Engineer: The target is a DUF4440 domain-containing protein from Nocardia: METQGFIDEIIDFHVAVTELFAGTAPDRAGAVDALLDRFDPEFTMITPVGGVLTKAGLRNLFQDGFGKTPDLVIDITEIVPIATTATSGLVRYAEFQRAGTDAILRRSTAYFVRAEGRVLWRHLHETFADS

The starting nanobody, numbered sequentially, is: QVQLVETGGGLVQAGGSLRLSCAASGSTSNIKAMGWFRQAPGKEREFVATIEWILGMPYYADSVKGRFTISRDNGKNMVYLQMHSLKPEDTAIYYCAANVRSGGLRSERYDYWGQGTQVTVSS

Here is the predicted structure of the unmutated complex.
Amino acid sequence: METQGFIDEIIDFHVAVTELFAGTAPDRAGAVDALLDRFDPEFTMITPVGGVLTKAGLRNLFQDGFGKTPDLVIDITEIVPIATTATSGLVRYAEFQRAGTDAILRRSTAYFVRAEGRVLWRHLHETFADS
Amino acid sequence: QVQLVETGGGLVQAGGSLRLSCAASGSTSNIKAMGWFRQAPGKEREFVATIEWILGMPYYADSVKGRFTISRDNGKNMVYLQMHSLKPEDTAIYYCAANVRSGGLRSERYDYWGQGTQVTVSS
Repeated sequence: METQGFIDEIIDFHVAVTELFAGTAPDRAGAVDALLDRFDPEFTMITPVGGVLTKAGLRNLFQDGFGKTPDLVIDITEIVPIATTATSGLVRYAEFQRAGTDAILRRSTAYFVRAEGRVLWRHLHETFADS
Repeated sequence: QVQLVETGGGLVQAGGSLRLSCAASGSTSNIKAMGWFRQAPGKEREFVATIEWILGMPYYADSVKGRFTISRDNGKNMVYLQMHSLKPEDTAIYYCAANVRSGGLRSERYDYWGQGTQVTVSS
């Protein structure tokens, strides 16, 4: 049950990201805030290019990205829980992105915390991978 | 092979603005990220900014945060560097680069390079 909650969040988050970047979310003003609410206030990320990003950086990404990729498809595969407790989860997965003829595969490790019944992204580390 | 062509360099007074463009052509479907690097005379080439190819996640060197913006136009395979509040220290040759294999911020991680465009900021 706790493990499935982390798996569900990985899937649900990427549906929401796809809707934001494709511009199919009906409430443009609220979509960015709703997506950001999934993140712990101290969230950090190592991006596939090796940069460090904070929650504030994600706000800029989501604000600038709304509707910019109307043909975006994201497929999540290879979900493997590595370590979980009642209140935390470390999970790896693969993320395949397509837009037109462009394609990127990432392999990702996500660390989640559970606060007041909500699953929050606490840290994310991604690398580019060959498909 | 990927070919990269920069445009938009020039002479500008301190405090001014310039916009650099980079057009990518050839086998572009494998691009994972594109970036801008710069090299001043007598100095090593340094990272300026990078952008991930599909979702456009940007990352900036500390020296340019808040003044420079990297963006892309997926439909035209174009990457832009909008530069505001330019300083004499920004004077350099600016190179566009593409990463098709692995991540990284160092120039050694970029597989293809443009010819460079000169930016000169006068005081």

How does it sit?

Analyst: Its CDR2 packs against target Phe21, Leu61 and the Gln97 to Ile104 stretch. CDR1 meets target Phe128 and Asp130, while CDR3 hydrogen-bonds to target Val49. All structures and binding outcomes here are computed, not measured.

Engineer: Would I54M, S102T, G104N and L105M be considered affinity-maturing?

Analyst: No, predicted affinity erodes. Met54 keeps the CDR2 packing and Thr102 settles against target Phe128, but CDR3 positions 104 and 105 lose their backbone hydrogen bonds to target Val49. Replacing the flexible glycine may distort that loop.

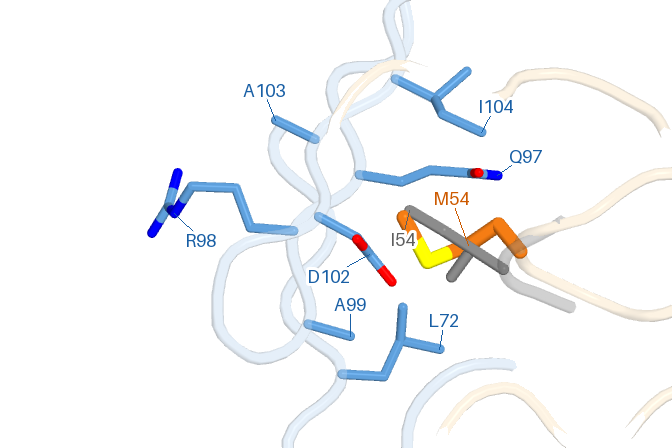
I54M near target Leu72, Gln97 and Ile104, with the old side chain gray, the new one orange and target residues blue. In every panel, a dashed line is a polar contact in that particular model; the text follows the consensus of the predictions, so the two can differ.

Engineer: How would K32R with S107A change engagement?

Analyst: Predicted engagement is essentially unchanged. Arginine reproduces lysine's packing on target Phe128, hydrogen bond to Ala129 and salt bridge to Asp130. CDR3 position 107 has no stable contact either way. The start remains the working design.

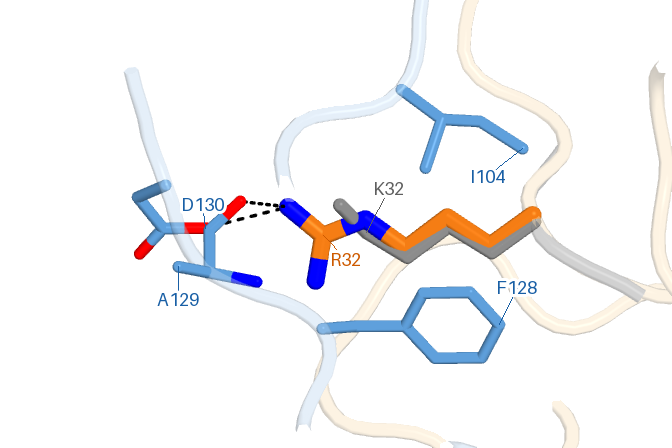
K32R beside target Phe128, Ala129 and Asp130.

Engineer: Do N30R and A33L weaken or strengthen binding?

Analyst: They strengthen it, in the prediction, and both carry forward. In CDR1, Leu33 spans target Val49 and Phe128, where alanine reached only Phe128, plausibly burying more hydrophobic surface. Arg30 only grazes the target. Binder Tyr59 also gains a hydrogen bond to target Thr47.

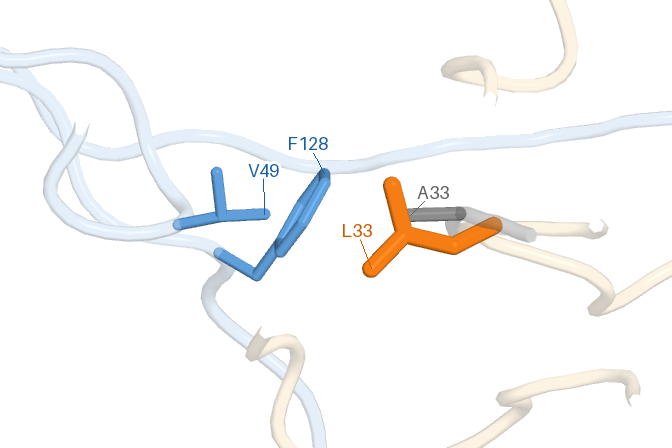
A33L with target Val49 and Phe128.

Engineer: What is your best estimate for E52Y with W53Y?

Analyst: Much weaker binding, by this estimate. In the working design, CDR2 Glu52 pairs with target Arg106 and Trp53 hydrogen-bonds to target Asp102. Tyrosine cannot supply the glutamate's charge, but the mutant has no reliable placement, so its contacts cannot be read.

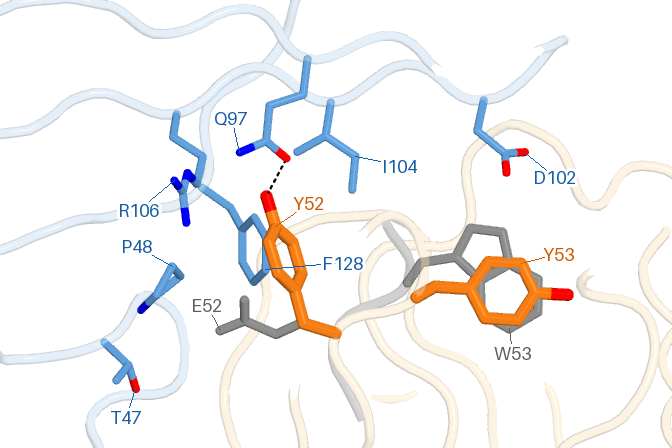
E52Y and W53Y near target Asp102 and Arg106.

Engineer: Would K32T with I54F mature affinity?

Analyst: No, predicted affinity falls sharply. Short, neutral Thr32 loses target Phe128 and the Asp130 salt bridge, touching Ile104 instead. Phe54 keeps isoleucine's packing partners but loses a backbone hydrogen bond to target Thr69. Framework Arg72 also loses its salt bridge to target Asp102.

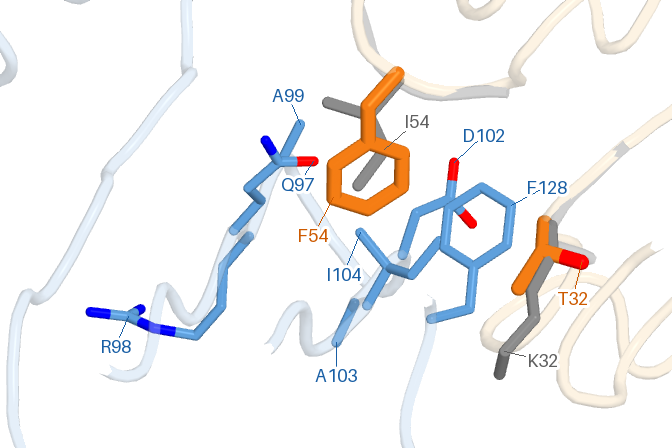
I54F and K32T among target Gln97, Ile104 and Phe128.

Engineer: How would I54L, Y59V and R101K change engagement?

Analyst: They greatly weaken modelled engagement. Leu54, branched differently from isoleucine, loses target Arg98 and Ala103. CDR2 Val59 lacks tyrosine's reach and hydroxyl, giving up target Thr47 and barely reaching Val49. CDR3 position 101 had little contact to lose.

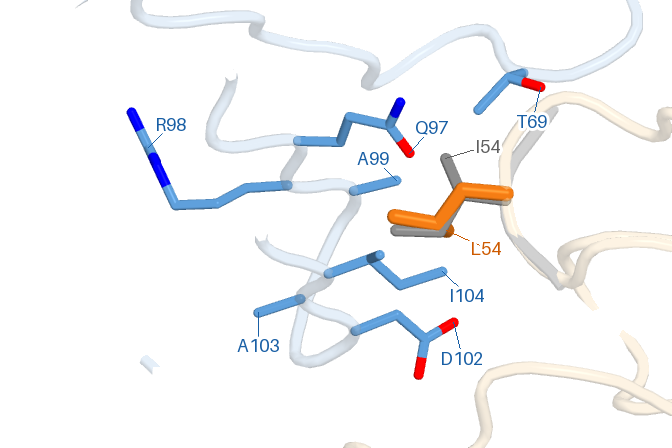
I54L beside target Gln97, Arg98 and Ile104.

Engineer: Do K32R, N99M and S102G weaken or strengthen binding?

Analyst: They strengthen predicted binding and join the working design. Arg32 restores a hydrogen bond to the target Ala129 backbone, which lysine had lost. Yet K32R was part of a neutral mutant earlier, and CDR3 Met99 and Gly102 make little or no contact, so the cause is uncertain.

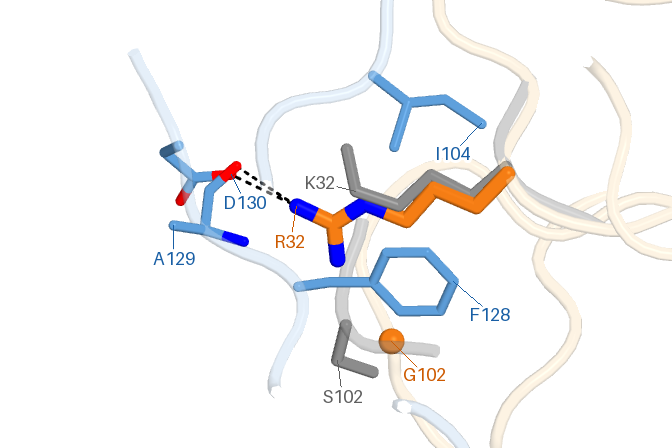
K32R and S102G near target Phe128, Ala129 and Asp130.

Engineer: Could you estimate the effect of R32Y with W53E?

Analyst: Binding is far weaker, by this estimate. Tyr32 packs on target Ile104 and Phe128 but forfeits the Asp130 salt bridge. Glu53 replaces tryptophan's hydrogen bond to target Asp102 with a nearby negative charge, which probably repels it.

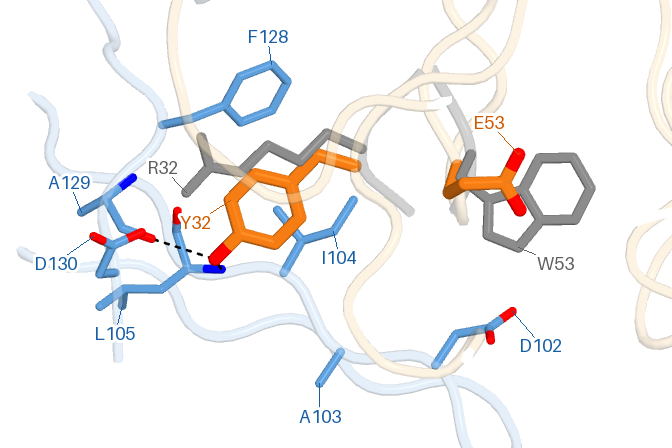
R32Y and W53E near target Asp102, Phe128 and Asp130.

Engineer: Would I31R, M57L and Y110F be affinity-maturing?

Analyst: No, they erode predicted affinity. CDR1 Arg31 gains a salt bridge to target Asp102, where isoleucine only brushed Ile104. CDR2 Leu57 keeps target Leu53 and Leu61 and adds Thr47, while CDR3 position 110 stays clear. These contacts don't explain the decline.

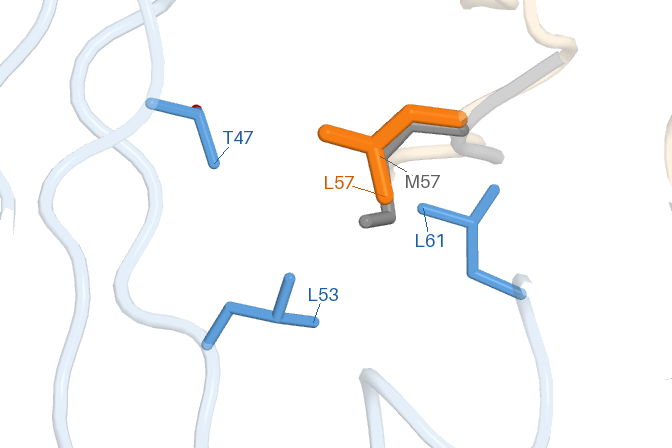
M57L with target Thr47, Leu53 and Leu61.

Engineer: How would R30E, R32L, L55V and G102E change engagement?

Analyst: Predicted engagement drops steeply. Leu32 keeps target Phe128 but loses the polar links to Ala129 and Asp130. In CDR2, the shorter Val55 retains target Phe21 but loses Leu72 and Gln97. Glu30 makes no lasting contact and Glu102 rests on target Phe128; both may be unwelcome near the target's aspartates.

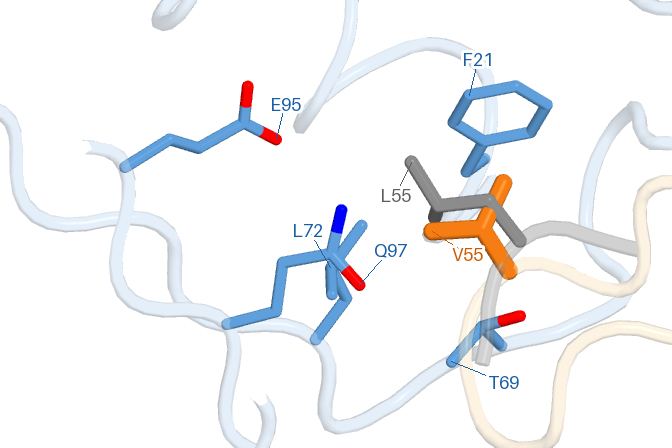
L55V near target Phe21, Leu72 and Gln97.

Engineer: Do I31R, R101S, R109D and Y110F weaken or strengthen binding?

Analyst: They strengthen it in the model, and all are kept. Arg31 now grips target Asp102 through packing, a salt bridge and a backbone hydrogen bond. Binder Arg30 also bonds to Asp102, and binder Thr28 to target Thr101. The mutated CDR3 residues make no stable contact. I31R and Y110F also appeared in a weaker mutant, so omitting M57L or adding R101S and R109D evidently matters.

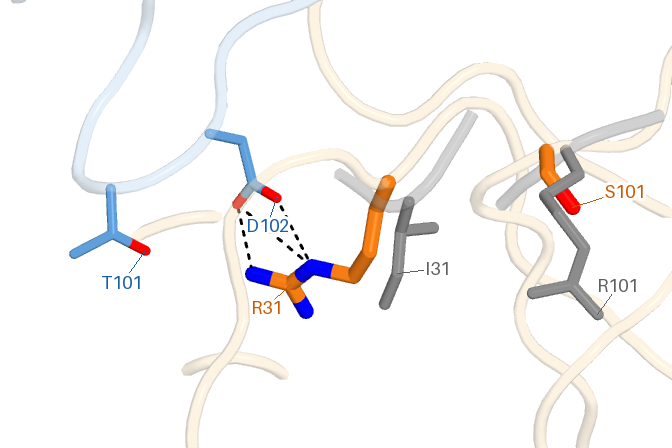
I31R and R101S, shown with target Thr101 and Asp102.

Engineer: What is your estimate for R32N with I54V?

Analyst: Much weaker binding is expected. Asn32 keeps target Phe128 but loses Ala129 and Asp130. The smaller Val54 loses target Arg98, Ala99 and Asp102. Binder Thr28 and Arg30 also shed their hydrogen bonds, suggesting the disturbance spreads along CDR1.

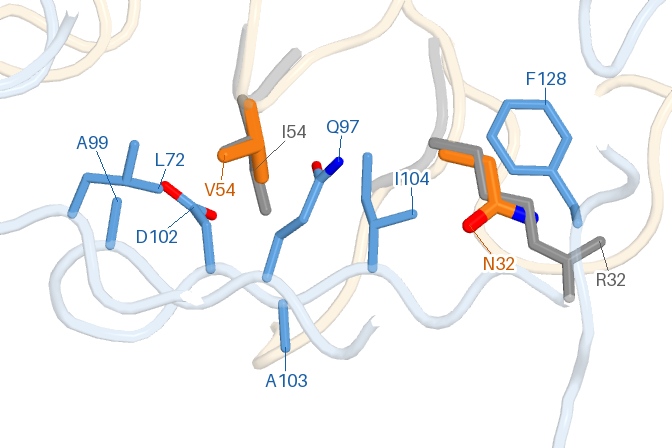
I54V and R32N among target Gln97, Ile104 and Phe128.

Engineer: Would T28S with Y59N mature affinity?

Analyst: No, computed affinity declines. Ser28 keeps a hydroxyl yet loses the hydrogen bonds to target Thr101, perhaps because threonine's methyl helps orient it. Asn59 loses target Thr47 and only skims Val49. Binder Arg30 and Arg31 also lose backbone bonds to target Asp102.

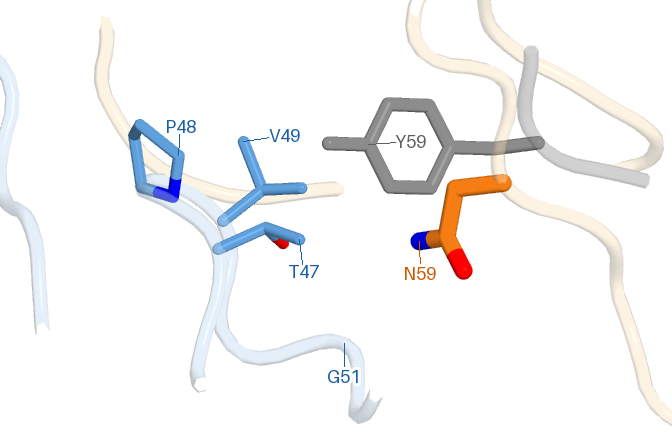
Y59N near target Thr47, Val49 and Gly51.

Engineer: How would L55F with Y59I change engagement?

Analyst: They weaken predicted engagement. Phe55 keeps leucine's partners and adds target Ile74, but neighboring binder Ile54 loses target Arg98 and Asp102, possibly displaced by the ring. Ile59 cannot make tyrosine's hydrogen bond to target Thr47.

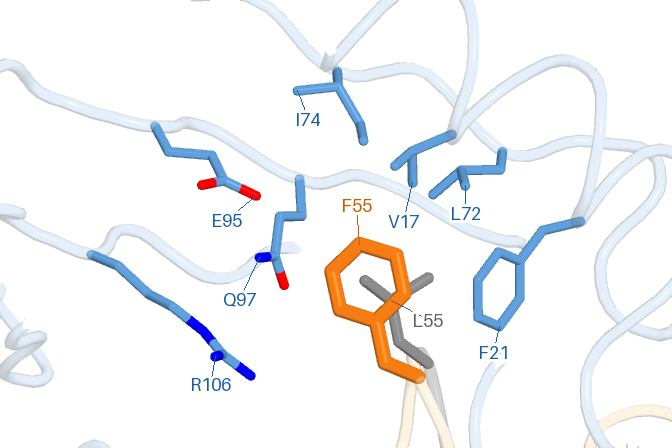
L55F among target Phe21, Leu72, Ile74 and Gln97.

Engineer: Do T28Y, R31H and L55F weaken or strengthen binding?

Analyst: They weaken it, as modelled. Tyr28 loses target Thr101, and His31, shorter and mostly neutral, loses target Asp102. Phe55 again reaches target Ile74 while binder Ile54 sheds packing, so the extra contact may come at a price.

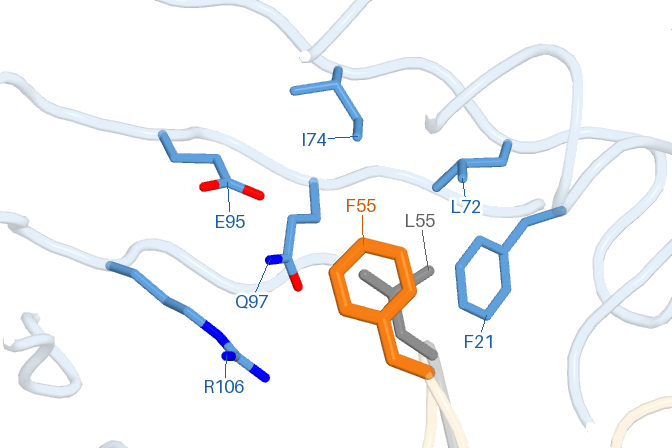
L55F with target Phe21, Leu72, Ile74 and Gln97.

Engineer: Which design comes out best?

Analyst: The working design, carrying N30R, I31R, K32R, A33L, N99M, R101S, S102G, R109D and Y110F. It has a confidently modelled interface and far better predicted binding than the start: QVQLVETGGGLVQAGGSLRLSCAASGSTSRRRLMGWFRQAPGKEREFVATIEWILGMPYYADSVKGRFTISRDNGKNMVYLQMHSLKPEDTAIYYCAAMVSGGGLRSEDFDYWGQGTQVTVSS

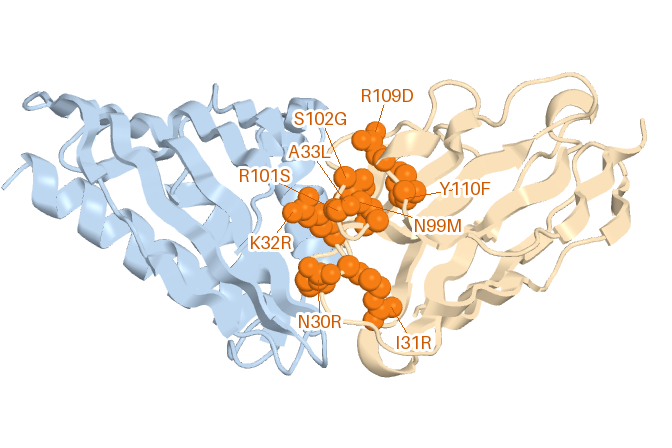
The final complex, with the target pale blue, the binder pale orange and side chains that differ from the start as orange spheres.

Engineer: What does this target want from a binder?

Analyst: The predictions favor a positive CDR1, with Arg31 facing target Asp102 and arginine or lysine at 32 facing Asp130. Binder Thr28 hydrogen-bonds to target Thr101, and Leu33 bridges target Val49 and Phe128.

In CDR2, they favor Glu52 opposite target Arg106, Trp53 donating a hydrogen bond to Asp102, and Tyr59 reaching Thr47. The hydrophobic core is binder Ile54 against the target's Gln97 to Ile104 stretch, Leu55 against Phe21 and Leu72, and Met57 against Leu53 and Leu61.

They disfavor neutral residues at binder position 32, negative charge beside target Asp102, reshaping positions 54 or 55, shrinking Tyr59, and disturbing CDR3's hold on target Val49. Since every mutant combines mutations, these individual preferences remain inferences.